# Redesigning a nanobody against a DUF2007 protein

The target is a DUF2007 domain-containing protein from an Actinomycetes bacterium.

Target sequence: MDDWVVVEVARSEPEAELLCSVLRGAGIECLPRLTNSGAGAGDGLGTVGAHDIMVSTQDAQDAREILHEPR

Starting nanobody, numbered sequentially along the chain: DVQLVESGGGLVQPGGSLRLSCAASGDVSSIDGTGWYRQAPGKQRELVATIHSSGRILYADSVKGRFTISRDNAKNTVYLQMNSLRPEDTAVYYCNADEEIGYLRYRFYWGQGTLVTVSS

Predicted complex (target, then binder):
């Protein structure tokens, strides 16, 4: 079992794939999942197309820096 | 503690079908989402499909229209029906479950994997 954190929320699957592509290019494993996995998610309407971008806890700081400061 | 056991993998020709099963046991009441990831040799794990406790489903674009995820809550089992299989679907398929353990923090549970080989 592994601990993972949400570092970004994507509004669509294409956006999630773009964000994960950036992270993977930096060598960070990225696991997209639906936003409403129990934490802070809205109702069914608010979660259409929403994706949590998850990385392992040890990669979280690097991932946030990369996504916050796109290259 | 949650245990996941996959089954249903095997060798299949292109265009064929397989159905994967993932049976969950242990402290399953805390699981927020369940799904399937896959890993081909030399690649990172990638999303295939997830189904959340709310019933919402996500598919990777590469499998939409060919794969269907479903859940039998009475059996604590999630299925992946894979149709129109292609050689690029060849991978070890891992069942996954997640549990929220804090604010935006999740614990992932993984099965041992089941190999799917699509080869002519």
């Amino acid at each position: 079992m592994d601990d993972w954190v949400v570092v970004e929320v994507a509004r669509s699957e294409p956006e999630a794939e773009l964000l994960c592509s950036v992270l993977r290019g930096a060598g960070i494993e990225c696991l997209p999942r639906l936003t409403n996995s129990g934490a802070g998610a809205g109702d069914g309407l608010g979660t259409v197309g929403a994706h949590d971008i998850m990385v392992s806890t040890q990669d979280a700081q690097d991932a946030r820096e990369i996504l916050h400061e796109p290259r | 503690d949650v245990q996941l056991v996959e089954s249903g993998g095997g060798l299949v020709q292109p265009g064929g079908s397989l159905r994967l099963s993932c049976a969950a046991s242990g402290d399953v009441s805390s699981i927020d989402g369940t799904g399937w990831y896959r890993q081909a040799p030399g690649k990172q794990r990638e999303l295939v499909a997830t189904i959340h406790s709310s019933g919402r489903i996500l598919y990777a674009d590469s499998v939409k229209g060919r794969f269907t995820i479903s859940r039998d809550n009475a059996k604590n089992t999630v299925y992946l029906q894979m149709n129109s299989l292609r050689p690029e679907d060849t991978a070890v398929y891992y069942c996954n479950a997640d549990e929220e353990i804090g604010y935006l923090r999740y614990r992932f549970y993984w099965g041992q994997g089941t190999l799917v080989t699509v080869s002519s």

None of these binders has been made or tested, so every structure and binding outcome is a prediction.

## Round 1: S54→T

Is the S54→T variant predicted to bind worse than the starting nanobody? No, they are comparable. Neither serine nor threonine at this CDR2 position keeps a lasting contact with the target. The starting design remains the parent sequence, the best so far and the base for the next substitution.

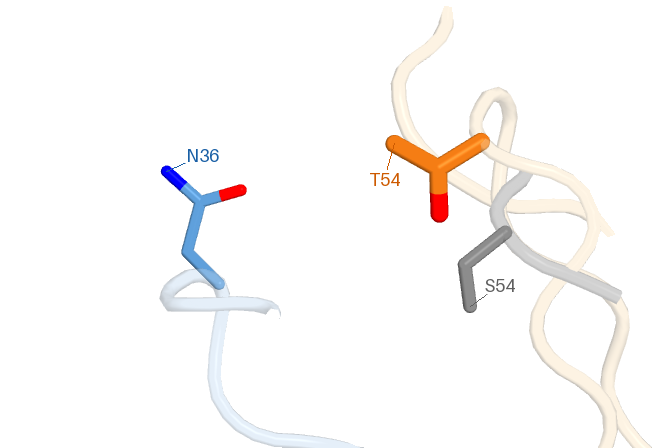
S54→T beside target N36, with the old side chain in gray, the new one in orange and the target in blue. Each close-up shows one of several predicted models, with close polar atoms joined by dashes; the description keeps to bonds found in a majority of the models.

## Round 2: D98→Y + L104→I

Does D98→Y + L104→I retain, exceed or fall short of the parent sequence's predicted binding? It falls short and is dropped. In CDR3, D98 forms a salt bridge with target R33, while L104 rests against target V6 and hydrogen-bonds to it, backbone to backbone. The variant cannot be placed reliably on the target. Losing the negative charge is a plausible cause, but the two substitutions cannot be separated.

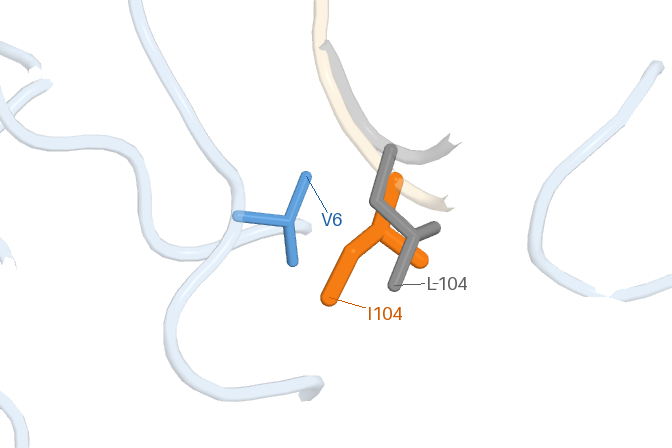
L104→I with target V6.

## Round 3: F108→L

Would F108→L impair recognition of the target? No, predicted recognition improves. In CDR3, phenylalanine touches target W4, L31, R33 and M54. Leucine keeps W4 and M54, along with the backbone hydrogen bond to target D2. A smaller, more flexible hydrophobic side chain may fit this patch more comfortably, despite touching less of it. This variant becomes the parent sequence.

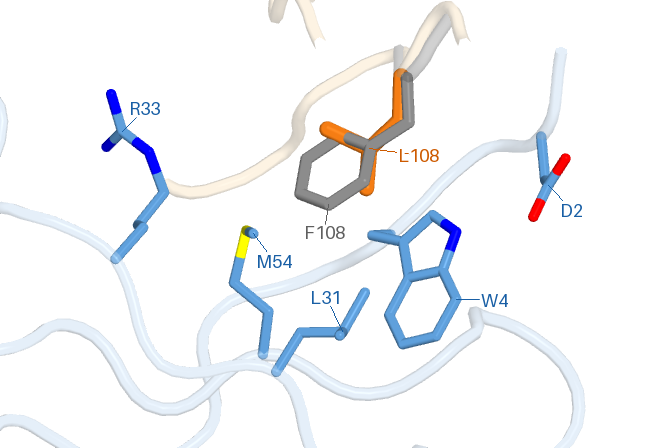
F108→L among target D2, W4, L31, R33 and M54.

## Round 4: H52→F

Does H52→F make a better, worse or equivalent binder? An equivalent one, by prediction. The CDR2 histidine touches target N36 and hydrogen-bonds to it, whereas phenylalanine lies against target T35 and N36. Broader packing may offset the lost bond. The parent sequence keeps histidine.

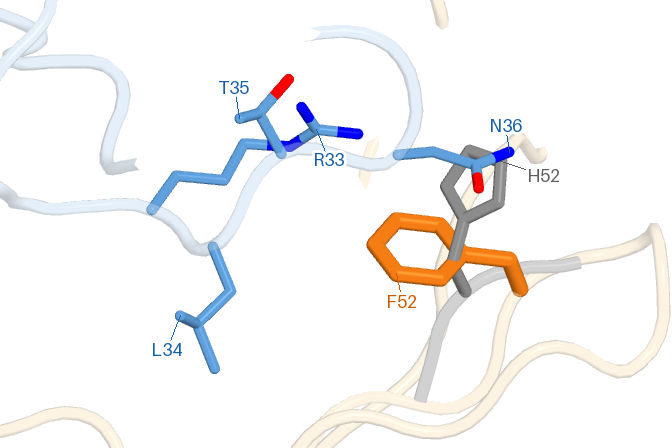
H52→F alongside target R33, L34, T35 and N36.

## Round 5: D32→S + I57→Y + D98→R + R107→L

Does D32→S + I57→Y + D98→R + R107→L help or harm binding? It harms predicted binding badly and is discarded. Binder D32 and I57 only graze the target, but D98 and R107 form salt bridges with target R33 and D3, respectively. Neither replacement can keep its bridge, and R98 would face another positive charge. That could explain the loss, though the variant has no trustworthy bound structure and no substitution is isolated.

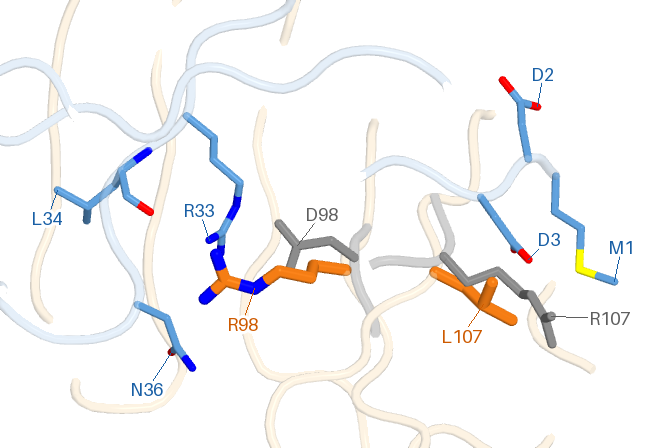
R107→L + D98→R laid onto the earlier design's pose, with target M1, D2, D3, R33, L34 and N36.

## Round 6: T50→I + R105→Y + Y106→E + L108→F

Is T50→I + R105→Y + Y106→E + L108→F expected to bind worse than the parent sequence? Yes, far worse, so the parent stays. Binder T50 brushes target L34, R105 contacts target D3 and V5, and L108 meets target W4 and M54. Binder Y106 spreads across target V6, R33 and M54, packing that a charged glutamate would probably struggle to replace. The variant's position on the target is uncertain, however, and any of the substitutions could contribute.

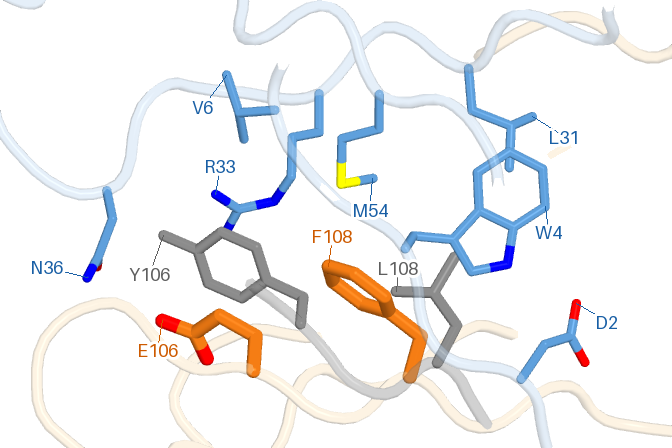
Y106→E + L108→F laid onto the earlier design's pose, with target D2, W4, V6, L31, R33, N36 and M54.

## Round 7: R107→H

Does R107→H match, beat or trail the parent sequence? It roughly matches its predicted binding and is not adopted. The CDR3 arginine leans on target M1 and forms a salt bridge with target D3. Histidine instead touches target D2 and hydrogen-bonds to D3, suggesting that a polar partner can serve here without a full positive charge.

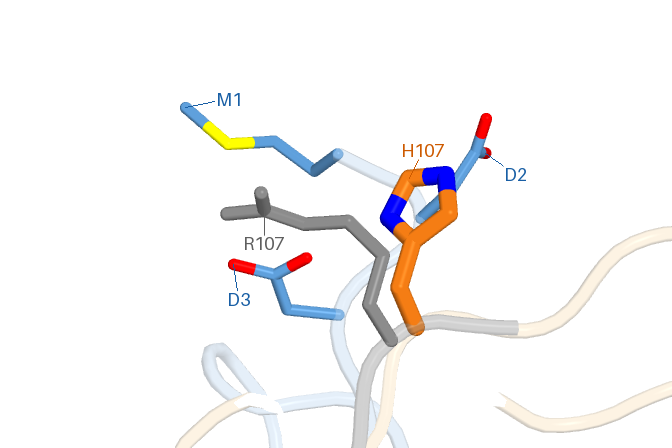
R107→H with target M1, D2 and D3.

## Round 8: Y109→L

Is it true that Y109→L would impair recognition? Yes, predicted recognition suffers. At the end of CDR3, tyrosine rests against target M1, while leucine finds no consistent partner. The ring may supply the reach and surface needed to meet that methionine. The parent sequence keeps Y109.

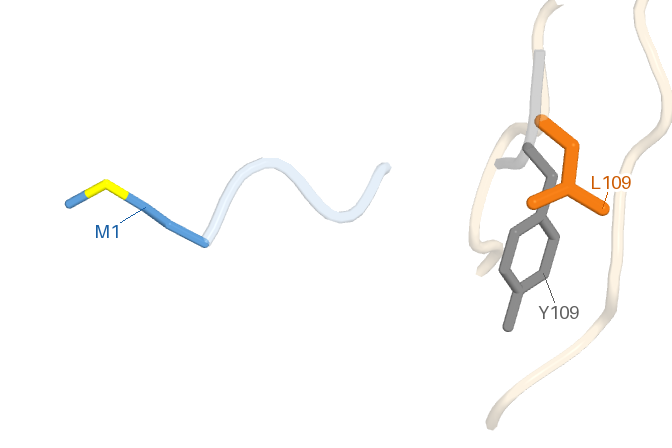
Y109→L with target M1.

## Round 9: R105→I

Is the R105→I variant better, worse or equivalent? It is a better predicted binder and becomes the parent sequence. In CDR3, arginine forms a salt bridge with target D3 and lies against target V5, whereas isoleucine only skims target W4 and V5. These contacts do not explain the gain. One possibility is that β-branched isoleucine favors the extended shape in which its neighbors pair with the target's strand.

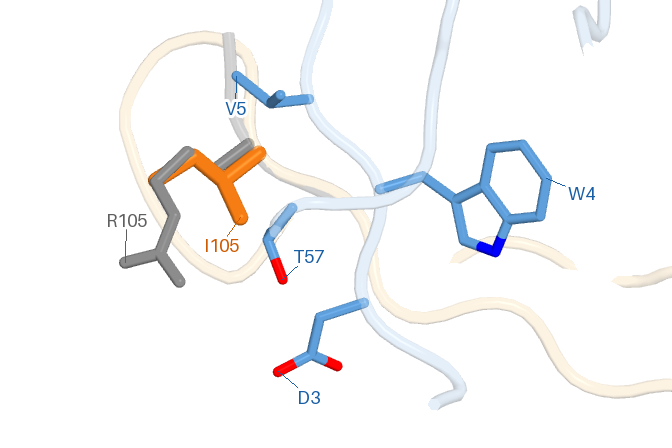
R105→I near target D3, W4, V5 and T57.

## Round 10: R56→N + I101→S

Put plainly, does R56→N + I101→S help or harm? It harms predicted binding and is set aside. In CDR2, R56 touches target L34 and hydrogen-bonds to the backbone of target T35, while the shorter asparagine merely brushes target N36. Binder position 101 grazes target D3 either way. Losing arginine's reach seems the likelier cause, although neither substitution is tried alone.

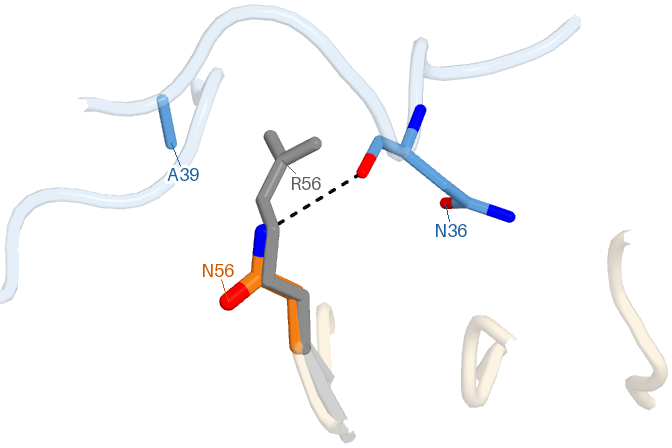
R56→N with target N36 and A39, the old binder laid onto the new pose.

## Round 11: G33→A + H52→F + L58→G + L104→G

Is G33→A + H52→F + L58→G + L104→G worse at binding than the parent sequence? No, it is predicted to be better, and all four substitutions carry forward.

In CDR1, A33 gains a faint contact with target R33. In CDR2, F52 trades a hydrogen bond to target N36 for packing against target L34 and N36. Binder G58 gives up leucine's packing against target L34 and H51, now only grazing L34. In CDR3, G104 loses side-chain contact with target V6 but keeps the backbone hydrogen bond. Removing bulk may let the surfaces settle together, but this round alone cannot assign credit.

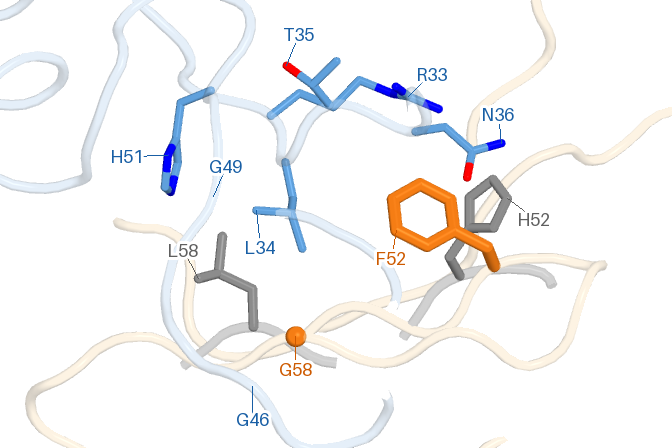
H52→F + L58→G with target R33, L34, T35, N36, G46, G49 and H51.

## Round 12: G58→V

Does G58→V retain, exceed or fall short of the parent sequence's modelled binding? It falls far short, so glycine stays. Valine presses against target L34, which glycine hardly reaches, yet the added contact brings no benefit. This part of CDR2 may need free space, or the backbone freedom that glycine allows.

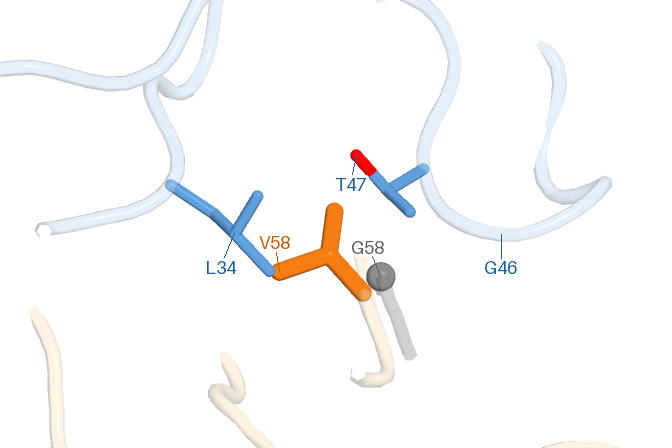
G58→V near target L34, G46 and T47.

## Round 13: E99→R + Y103→V

Would E99→R + Y103→V weaken recognition? No, recognition is predicted to improve, and both substitutions enter the parent sequence. Neither CDR3 position holds a stable contact with the target before or after, so contacts offer no explanation. A change in loop shape, or a more positive charge near an acidic target, might contribute.

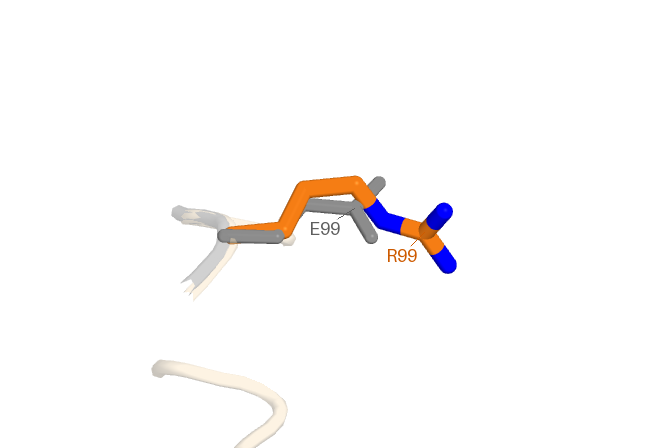
E99→R, with no target residue close enough to draw.

## Round 14: L108→F

Does L108→F give a better, worse or equivalent binder? A worse one, by prediction, so leucine stays. Restoring phenylalanine brings back contacts with target L31 and R33 while preserving those with D2, W4 and M54. This mirrors round 3 in a different background and supports the idea that the ring is a less comfortable fit.

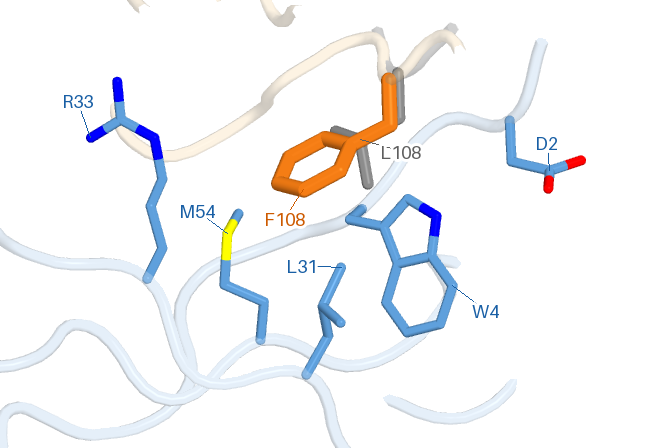
L108→F among target D2, W4, L31, R33 and M54.

## Round 15: G58→L

Does G58→L help or hurt? It hurts predicted binding greatly and is rejected. Leucine again sits against target L34, while binder R56 loses its hydrogen bond to the backbone of target T35. As with valine, a side chain here may disturb how CDR2 sits. Because this reverses just one substitution from round 11, it shows that G58 matters to the current design.

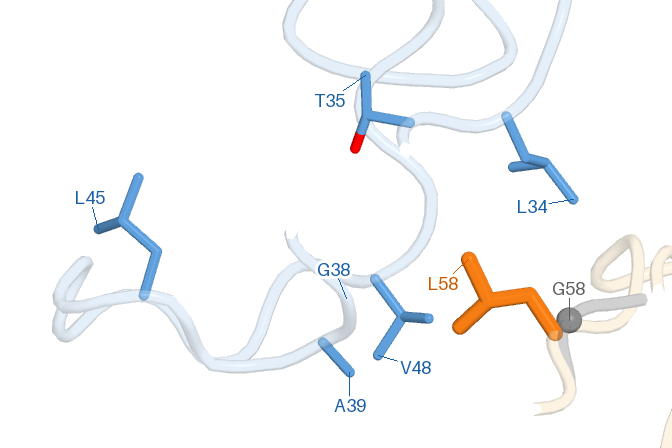
G58→L with target L34, T35, G38, A39, L45 and V48.

## Round 16: I57→T

Is I57→T predicted to bind worse than the parent sequence? No, the two are about level. Neither side chain at this CDR2 position stays in touch with the target, which probably explains why a polar replacement is tolerated. The parent sequence keeps isoleucine.

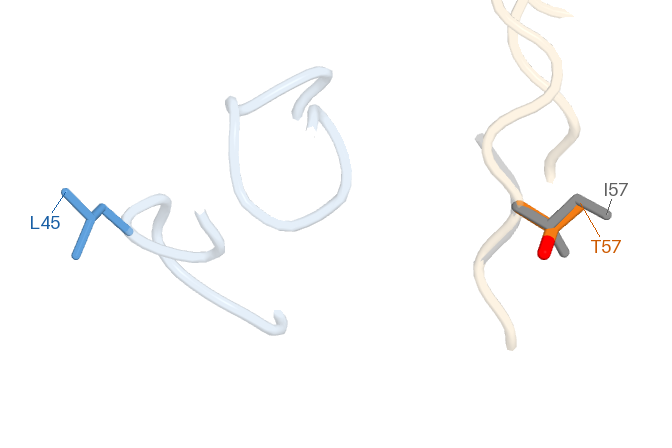
I57→T near target L45.

## The resulting design

The best design overall comes from round 13 and carries G33→A + H52→F + L58→G + E99→R + Y103→V + L104→G + R105→I + F108→L. It is predicted to bind far better than the starting nanobody, and its interface is modelled with confidence.

Final sequence: DVQLVESGGGLVQPGGSLRLSCAASGDVSSIDATGWYRQAPGKQRELVATIFSSGRIGYADSVKGRFTISRDNAKNTVYLQMNSLRPEDTAVYYCNADREIGVGIYRLYWGQGTLVTVSS

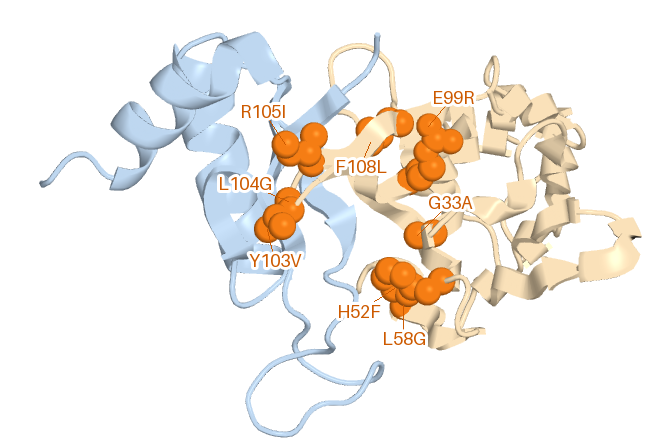
The final complex, with the target in pale blue, the binder in pale orange and side chains that differ from the start as orange spheres.

## What this target wants from a binder

The predictions favor a CDR3 that pairs with the target's N-terminal stretch, through backbone hydrogen bonds from binder G104, Y106 and L108 to target V6, W4 and D2. Along it, they prefer isoleucine to arginine at 105, leucine to phenylalanine at 108, and tyrosine to leucine at 109. Arginine or histidine at 107 can partner target D3.

Binder D98 offers a negative charge to target R33, and the ring of Y106 covers target V6, R33 and M54. Both look worth keeping, although the variants that lose them also carry other substitutions. Framework Y37 and W110 add aromatic packing against target L31.

In CDR2, the predictions accept histidine or phenylalanine at 52, beside target N36, and appear to favor a long hydrogen-bond donor at 56 to reach the backbone of target T35. Their strongest single-position preference is glycine at binder position 58. Avoid valine and leucine there, since both add contact with target L34 yet sharply weaken predicted binding.